Side-chain requirements of a minibinder against a DUF4428 domain-containing protein

A surface that mixes hydrocarbon with charge poses a chemical problem: a binder must cover the nonpolar groups while compensating any polar group that it strips of water. The site considered here, on a DUF4428 domain-containing protein from Eubacteriales, presents such a mixture across strands, a loop and neighbouring helices.

Target sequence: MAGNCDLCGEKLGFRKFHCQDGVVCKKCYAIVSNGFSETIAKKTLAELKKTYEANAVPIDLGEDGFVVTRKIKPFLLIDEQNKKFCISGNPTVSKEYSRPEIYHYDDLMAYMLVCDPELTPEELVHLKEDKKTVKVIKKLKVRLKIRGVGIKDIVVLSSPVRSSTFAFRKSYQLAMDIMRELNAIHEA

Starting sequence of the 93-residue binder: GLAEEVKSLIKEIIEASRRGDEEEALKAARKLFKLLIEYPEAREAAFEYLKTVSEEDIDRIIYIVMKLEPQNPANEVGAKHMVSVIFKVEEAQ

In silico complex, binder last:
């Protein structure tokens, strides 16, 4: 029935990709299809394993590994035990295969909510609460500065929506949840 | 004027941080936050001066600024202005 990915062993979701003698998840497909530029239907698992090994970048989890203790799907995974966090959905790597970006708590230097159009936190709260005032929100993201790396963005809303919609309210709530988790990381 | 006061406070944050005098850096940051909150012109002055500041000193400023934010709700607004200015400086470069 629902099986596991033949490359990574994780349970298969709704999106799965068949090759000649197996099936792979979307994460592995991104790696073995050279970033969705090729199909794998006519390739064997043996061929895909070679491509995986050639394209995969080793994930350096450190000696202690990564233990997920808190999460905001799909944006943020937190390891409170080892004081690490992992982000995904970075717009600067949207054309590359997905790799975890893992940082230590001490690498988090700064973070803020960024909105297009530029609005203050007070203006955003007003828009969320006052359904009669409607604006088109083009982008909502959480911007981080990571020691030795630079600026990284967690994009929560990347397509325009009206502020009166459920989509905006949900995106705002997710962004604020991310901000609260980053505050906790900063204070620890 | 205001621009010179903003520049002076940022220099004090950097210099105090360099010598390990965290309390003096925090005092200067509190004064700077009051200006950044009240005057949009102070935000512009900070932007122009910070474009000339090294990455290492920017990191010193961020450390001090982010240390204040969680301690006092009034500091939250000032810190957000300062972080916003720093992000804009980094985008411009």
């Amino acid at each position: 029935m629902a099986g596991n990915c033949d490359l990574c062993g994780e349970k298969l979701g709704f999106r799965k990709f068949h090759c000649q003698d197996g099936v792979v998840c979307k994460k592995c497909y991104a790696i073995v299809s050279n970033g969705f530029s090729e199909t794998i239907a006519k390739k064997t698992l043996a061929e895909l394993k070679k491509t995986y090994e050639a394209n995969a970048v080793p994930i350096d989890l450190g000696e202690d590994g990564f233990v997920v203790t808190r999460k905001i799907k799909p944006f943020l995974l937190i390891d409170e035990q080892n004081k690490k966090f992992c982000i995904s959905g970075n717009p600067t790597v949207s054309k590359e295969y997905s790799r975890p970006e893992i940082y230590h708590y001490d690498d988090l230097m700064a973070y803020m909510l960024v909105c297009d159009p530029e609005l203050t936190p007070e203006e955003l709260v007003h828009l969320k609460e006052d359904k009669k005032t409607v604006k088109v929100i083009k982008k909502l993201k959480v911007r981080l500065k990571i020691r030795g790396v630079g600026i990284k963005d967690i994009v929560v809303l990347s397509s325009p929506v009206r502020s009166s919609t459920f989509a905006f309210r949900k995106s705002y709530q997710l962004a604020m949840d991310i901000m609260r988790e980053l505050n906790a990381i900063h204070e620890a | 004027g205001l621009a010179e006061e903003v520049k002076s406070l940022i220099k004090e944050i950097i210099e105090a941080s360099r010598r390990g005098d965290e309390e003096e850096a925090l005092k200067a940051a509190r004064k700077l936050f009051k200006l950044l909150i009240e005057y949009p012109e102070a935000r512009e002055a900070a932007f122009e001066y910070l474009k000339t500041v090294s990455e290492e000193d920017i990191d010193r400023i961020i450390y001090i600024v982010m240390k204040l934010e969680p301690q006092n709700p009034a500091n939250e607004v000032g810190a957000k202005h300062m972080v916003s200015v720093i992000f804009k400086v980094e985008e411009a470069q």

Initially, the binder's fourth and fifth helices lie against the target's strands, with binder Phe87 touching residues from Ala110 to Met112, from Arg143 to Lys145, and Ile151. Each trial swaps residues in the incumbent, the best binder so far. All structures and outcomes are computed predictions, and none has been tested by experiment.

1. The first swap is lysine 80 to histidine, in the fifth helix, where the lysine only grazes target Pro121. With it applied, predicted binding is greatly enhanced. His80 rests against Pro121, although binder Phe87 loses contact with target Ala110. A compact ring probably fits the proline better than a flexible, charged chain does. The swap is kept.

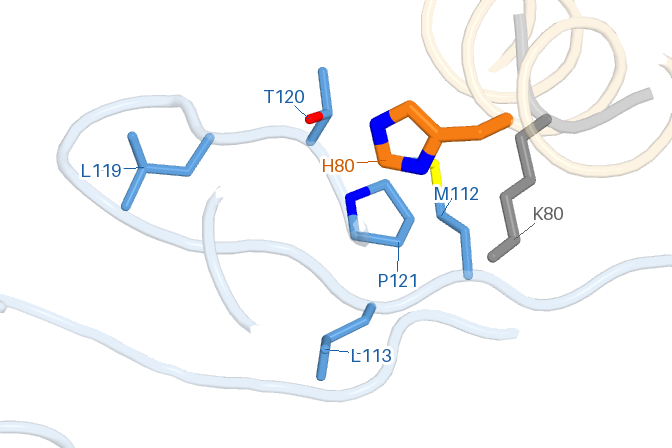
Lysine 80 (gray) to histidine (orange), with target Met112, Thr120 and Pro121 among the residues in blue. These views use one predicted model apiece and draw its polar contacts as dashes; the description keeps to bonds found in a majority of the models.

2. Glutamate 90 to isoleucine replaces a fifth-helix residue that lies against target Lys145 and forms a salt bridge with it. The modelled complex suggests tighter binding than the incumbent's. Ile90 touches both Lys145 and target Ile151, so nonpolar packing appears to be worth more here than the charge pair. The swap is carried forward.

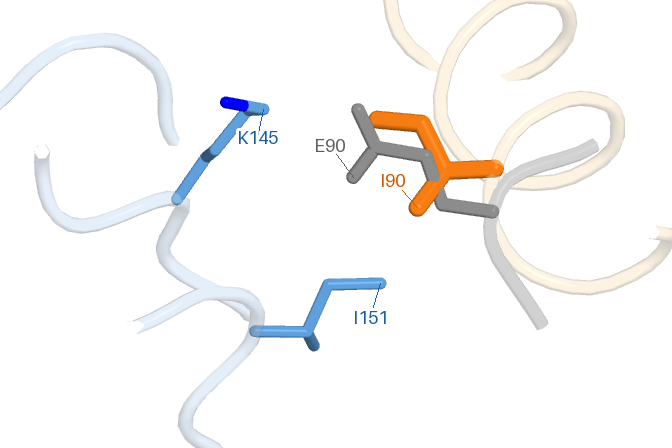
Glutamate 90 to isoleucine, with target Lys145 and Ile151.

3. Valine 83 to leucine enlarges a fifth-helix side chain that sits on target Met112. Computed binding goes up, and this variant becomes the incumbent. Leu83 has the same partner, so the contacts leave the gain unexplained, though its longer reach may give a closer fit.

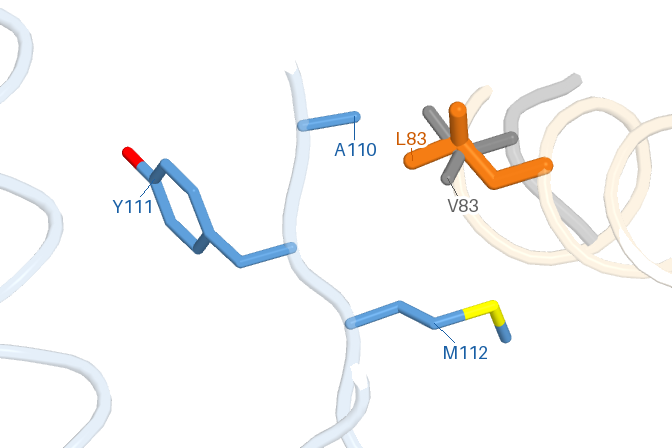
Valine 83 to leucine, with target Ala110, Tyr111 and Met112.

4. Aspartate 59 to asparagine neutralises a fourth-helix residue that touches target Met109 and pairs with target Lys145. The swap is expected to leave affinity essentially intact and is not adopted. Asn59 keeps the Met109 contact, while Lys145 loses both the salt bridge and its contact with binder Ile62. Neither seems to contribute much.

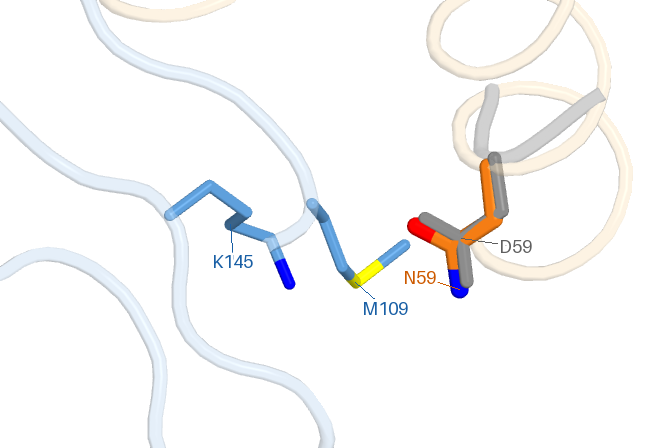
Aspartate 59 to asparagine, with target Met109 and Lys145.

5. This trial combines histidine 80 to tyrosine with isoleucine 90 to glutamate. In the incumbent, His80 touches target Met112, Thr120 and Pro121, and Ile90 touches target Lys145 and Ile151. The model expects binding to fall, so both swaps are discarded. Tyr80 retains the histidine's partners and hydrogen-bonds to the backbone of target Leu119. Glu90 regains its salt bridge but leaves Ile151, and binder Phe87 loses target Leu144. Undoing the swap from trial 2 plausibly explains the decline, but the tyrosine's own effect cannot be separated.

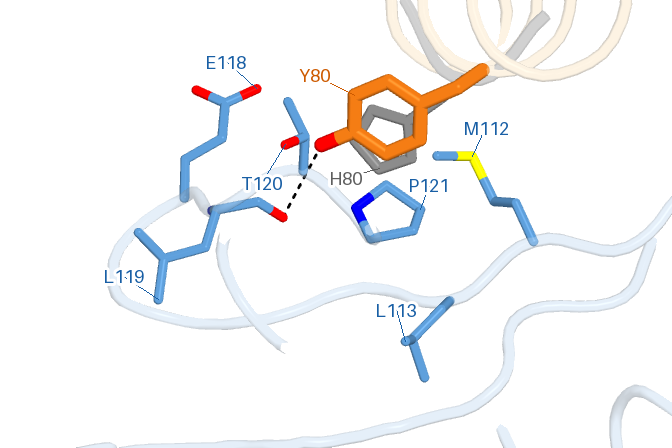
Histidine 80 to tyrosine, with target Met112, Leu119, Thr120 and Pro121.

6. Lysine 88 to arginine alters a fifth-helix residue that forms a salt bridge with Glu118 in the target's loop. With this swap applied, predicted binding is maintained. Arg88 finds no lasting partner, which suggests that the bridge is dispensable. The incumbent stands.

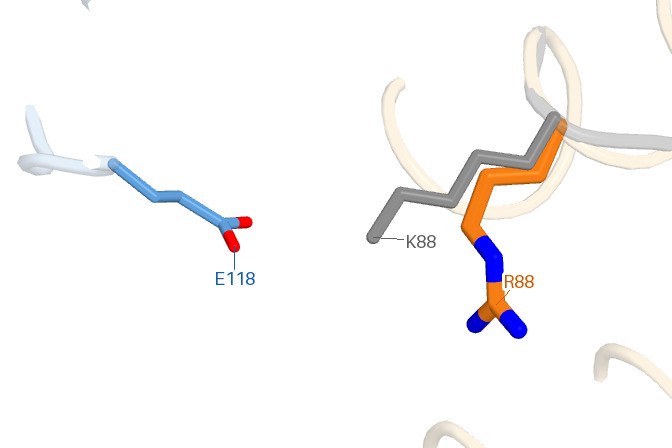
Lysine 88 to arginine, with target Glu118.

7. Histidine 80 to lysine removes the ring lying against target Met112, Thr120 and Pro121. The modelled complex suggests looser binding. Lys80 reaches only Pro121, and binder Ile62 and Val77 part from target Lys145 and Glu122, respectively. In agreement with trial 1, histidine appears to fill this patch better, and it stays.

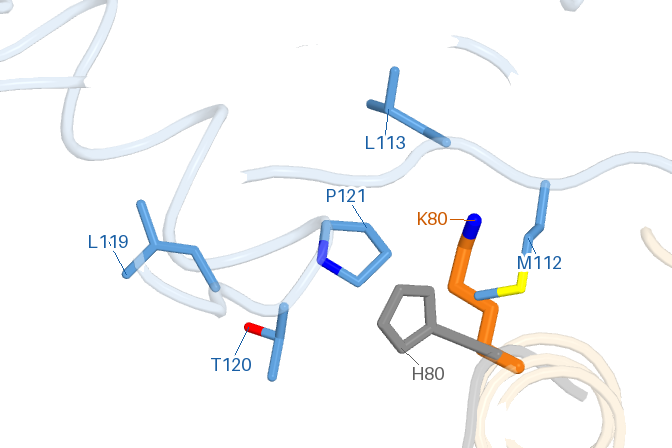
Histidine 80 to lysine, with target Met112, Thr120 and Pro121.

8. Glutamate 69 to tryptophan and proline 70 to arginine together change two fourth-helix residues that make no persistent contact with the target. Computed binding goes up, and both swaps are kept. Trp69 lies against target Tyr111 and Met179. Arg70 touches target Asn183 and His186, hydrogen-bonds to the former and forms a salt bridge with target Glu187. Binder Met66 trades its backbone hydrogen bond to His186 for packing, binder Glu76 meets target Pro121, and binder Ile62 leaves target Lys145. Wider coverage of the target's helix probably helps, as might removing a proline from the binder's helix, but neither swap can be credited alone.

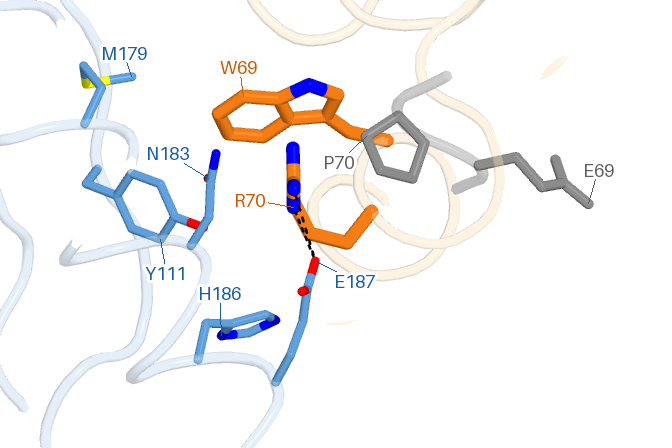
Glutamate 69 to tryptophan and proline 70 to arginine, with target Tyr111, Met179, Asn183, His186 and Glu187.

9. Glutamate 76 to phenylalanine replaces a fifth-helix residue that now touches target Pro121. The swap is expected to lower affinity and is dropped. Phe76 makes no stable contact, binder Met66 loses target His186, and binder Arg70 shifts from target Asn183 to lie against Glu187. The ring may fit poorly here and disturb the seating of the neighbouring helix.

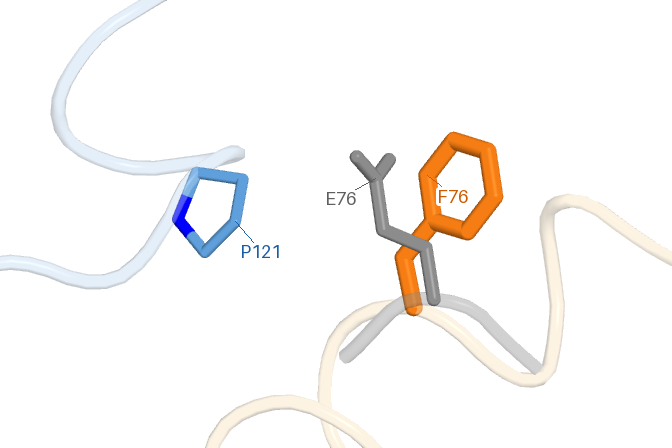
Glutamate 76 to phenylalanine, with target Pro121.

10. Aspartate 59 to asparagine is tried on the newer incumbent, where the aspartate still engages target Met109 and Lys145. The model expects binding to hold. Asn59 again keeps Met109 and gives up the salt bridge, whose attraction may barely repay the cost of desolvating two charges. Asp59 remains.

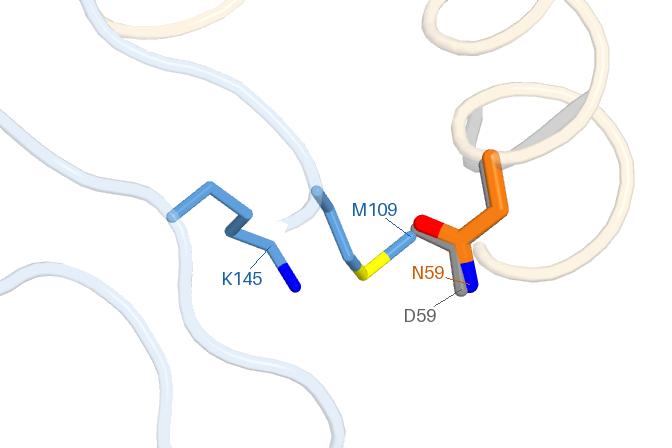
Aspartate 59 to asparagine, beside target Met109 and Lys145.

11. Arginine 70 to methionine removes the charged side chain that engages target Asn183, His186 and Glu187. With it applied, predicted binding is about the same, and the incumbent is unchanged. Met70 lies along His186 and Glu187 without a hydrogen bond or salt bridge, so a long side chain may suffice, charged or not.

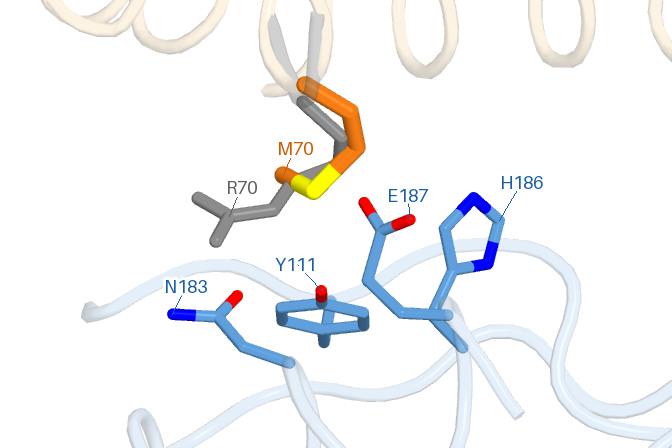
Arginine 70 to methionine, with target Asn183, His186 and Glu187.

12. Tryptophan 69 to arginine replaces the ring that touches target Tyr111 and Met179. The modelled complex suggests little change in binding, and Trp69 stays. Arg69 loses Met179 but lies against Tyr111 and hydrogen-bonds to its backbone, while binder Arg70 leaves target Asn183 to rest on Glu187. The new bond may offset the lost contacts.

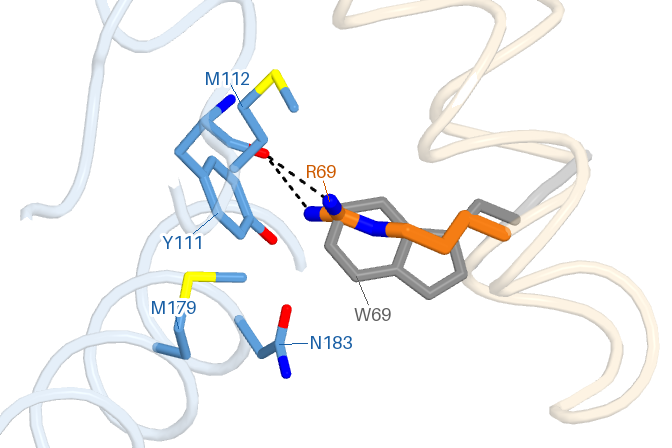
Tryptophan 69 to arginine, with target Tyr111, Met179 and Asn183.

13. Glutamate 91 to tyrosine changes a fifth-helix residue that pairs with target Arg143 and touches target Ile151. Computed binding is flat against the incumbent, which is retained. Tyr91 rests against both residues, apparently replacing the salt bridge with packing of similar value.

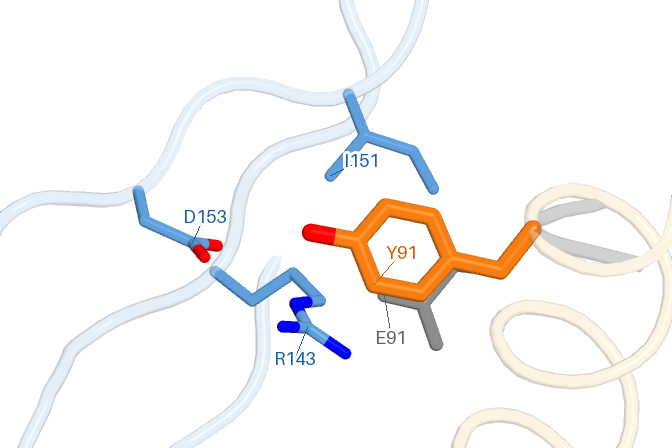
Glutamate 91 to tyrosine, with target Arg143, Ile151 and Asp153.

14. Serine 84 to methionine lengthens a fifth-helix side chain that only brushes target Met112. The swap is expected to leave affinity much as it is and is not kept. Met84 reaches Met112 and target Glu118, but binder Met66 loses target His186, so gain and loss may cancel.

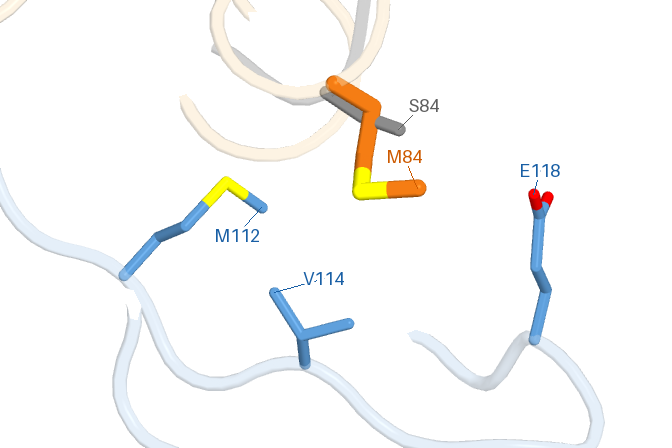
Serine 84 to methionine, with target Met112, Val114 and Glu118.

15. Methionine 66 to serine shortens a fourth-helix residue set against target Ala110, Tyr111 and His186. The model expects binding to fall, and Met66 is retained. Ser66 makes only glancing contact with target Met109 and His186. Binder Arg70 loses its packing with target Asn183 and its bridge to Glu187, although binder Phe87 regains Ala110. Serine is probably too small and polar to fill the space between the target's strand and helix.

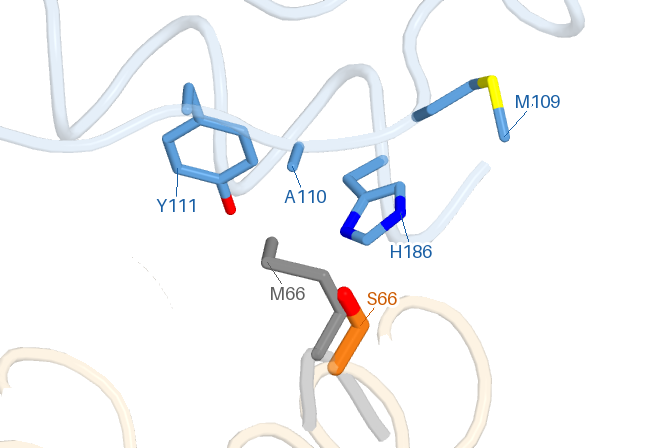
Methionine 66 to serine, with target Met109, Ala110, Tyr111 and His186.

16. Glutamate 91 to glutamine neutralises the residue that pairs with target Arg143 and touches Ile151. With this swap applied, predicted binding is maintained, and Glu91 stays. Gln91 hydrogen-bonds to Arg143 and still touches Ile151. As with tyrosine, the charge appears unnecessary when both partners remain engaged.

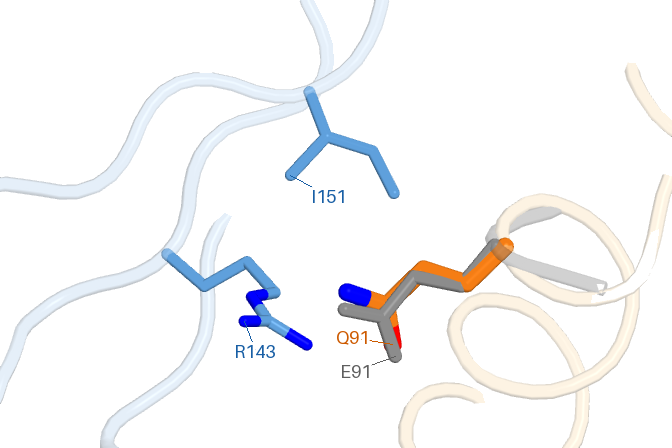
Glutamate 91 to glutamine, with target Arg143 and Ile151.

17. Aspartate 59 to glutamine puts a longer, neutral side chain where the aspartate meets target Met109 and Lys145. The modelled complex suggests no appreciable change in binding, so the swap is set aside. Gln59, like asparagine, keeps only Met109, further evidence that this salt bridge adds little.

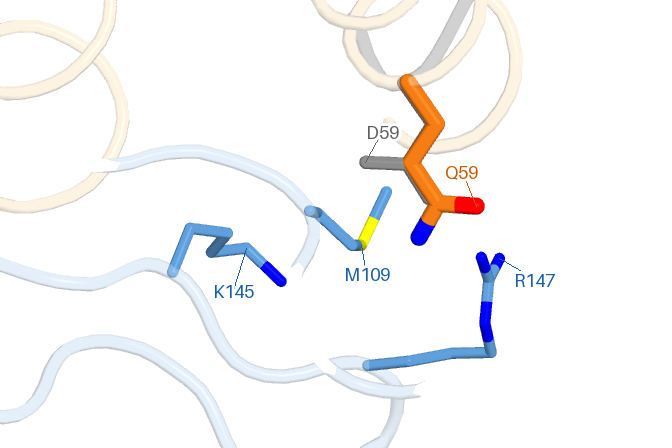
Aspartate 59 to glutamine, with target Met109, Lys145 and Arg147.

18. Histidine 81 to asparagine changes a fifth-helix residue that scarcely reaches target Thr120. Computed binding is level with the incumbent's, and His81 remains. Asn81 is equally peripheral, which probably explains the tolerance. Target Glu118 gains a salt bridge with binder Arg43 and a hydrogen bond with binder Ser84, without evident benefit.

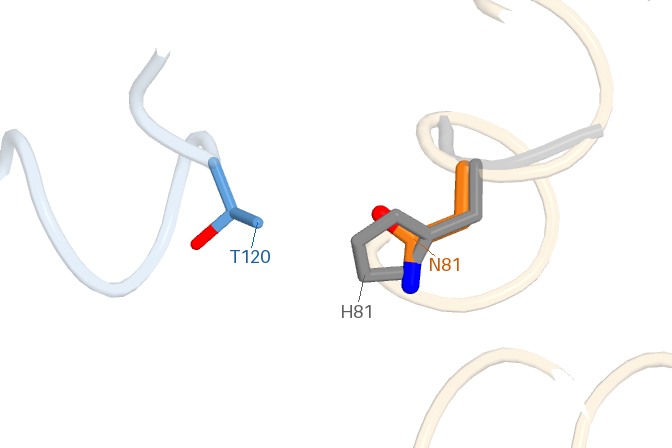
Histidine 81 to asparagine, with target Thr120.

The best design overall is the incumbent established in trial 8. It carries lysine 80 to histidine, glutamate 90 to isoleucine, valine 83 to leucine, glutamate 69 to tryptophan and proline 70 to arginine. It is predicted to bind far better than the start, and its interface is modelled with confidence.

Final sequence: GLAEEVKSLIKEIIEASRRGDEEEALKAARKLFKLLIEYPEAREAAFEYLKTVSEEDIDRIIYIVMKLWRQNPANEVGAHHMLSVIFKVIEAQ

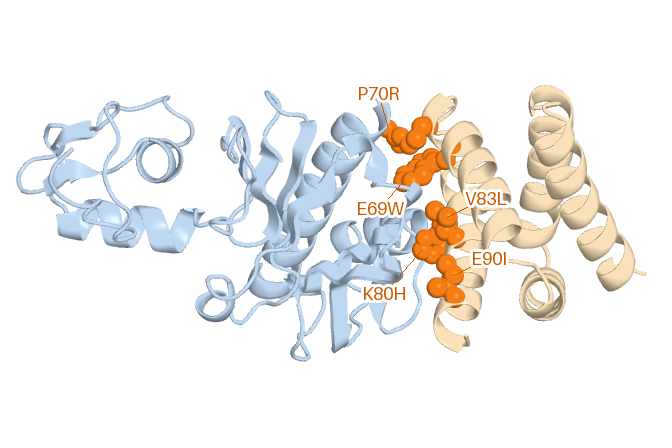
The final complex, with the target in pale blue, the binder in pale orange and side chains that differ from the start as orange spheres.

Against this target, the predictions favour well-fitted packing. On the binder's fifth helix, this means histidine at 80 against target Met112, Thr120 and Pro121, leucine at 83 against Met112, and isoleucine at 90 across target Lys145 and Ile151. Binder Phe87 spans the target's strands, although no trial tests its importance. On the fourth helix, the predictions favour a long nonpolar residue such as methionine at 66, together with large side chains at 69 and 70: tryptophan or arginine to reach target Tyr111, and arginine or methionine to reach target His186 and Glu187.

The salt bridges from binder positions 59, 70, 88 and 91 each appear individually dispensable, and extra bulk at 84 brings no predicted gain. The choices to avoid, by the same predictions, are lysine at 80, glutamate at 90, phenylalanine at 76 and a small polar residue such as serine at 66.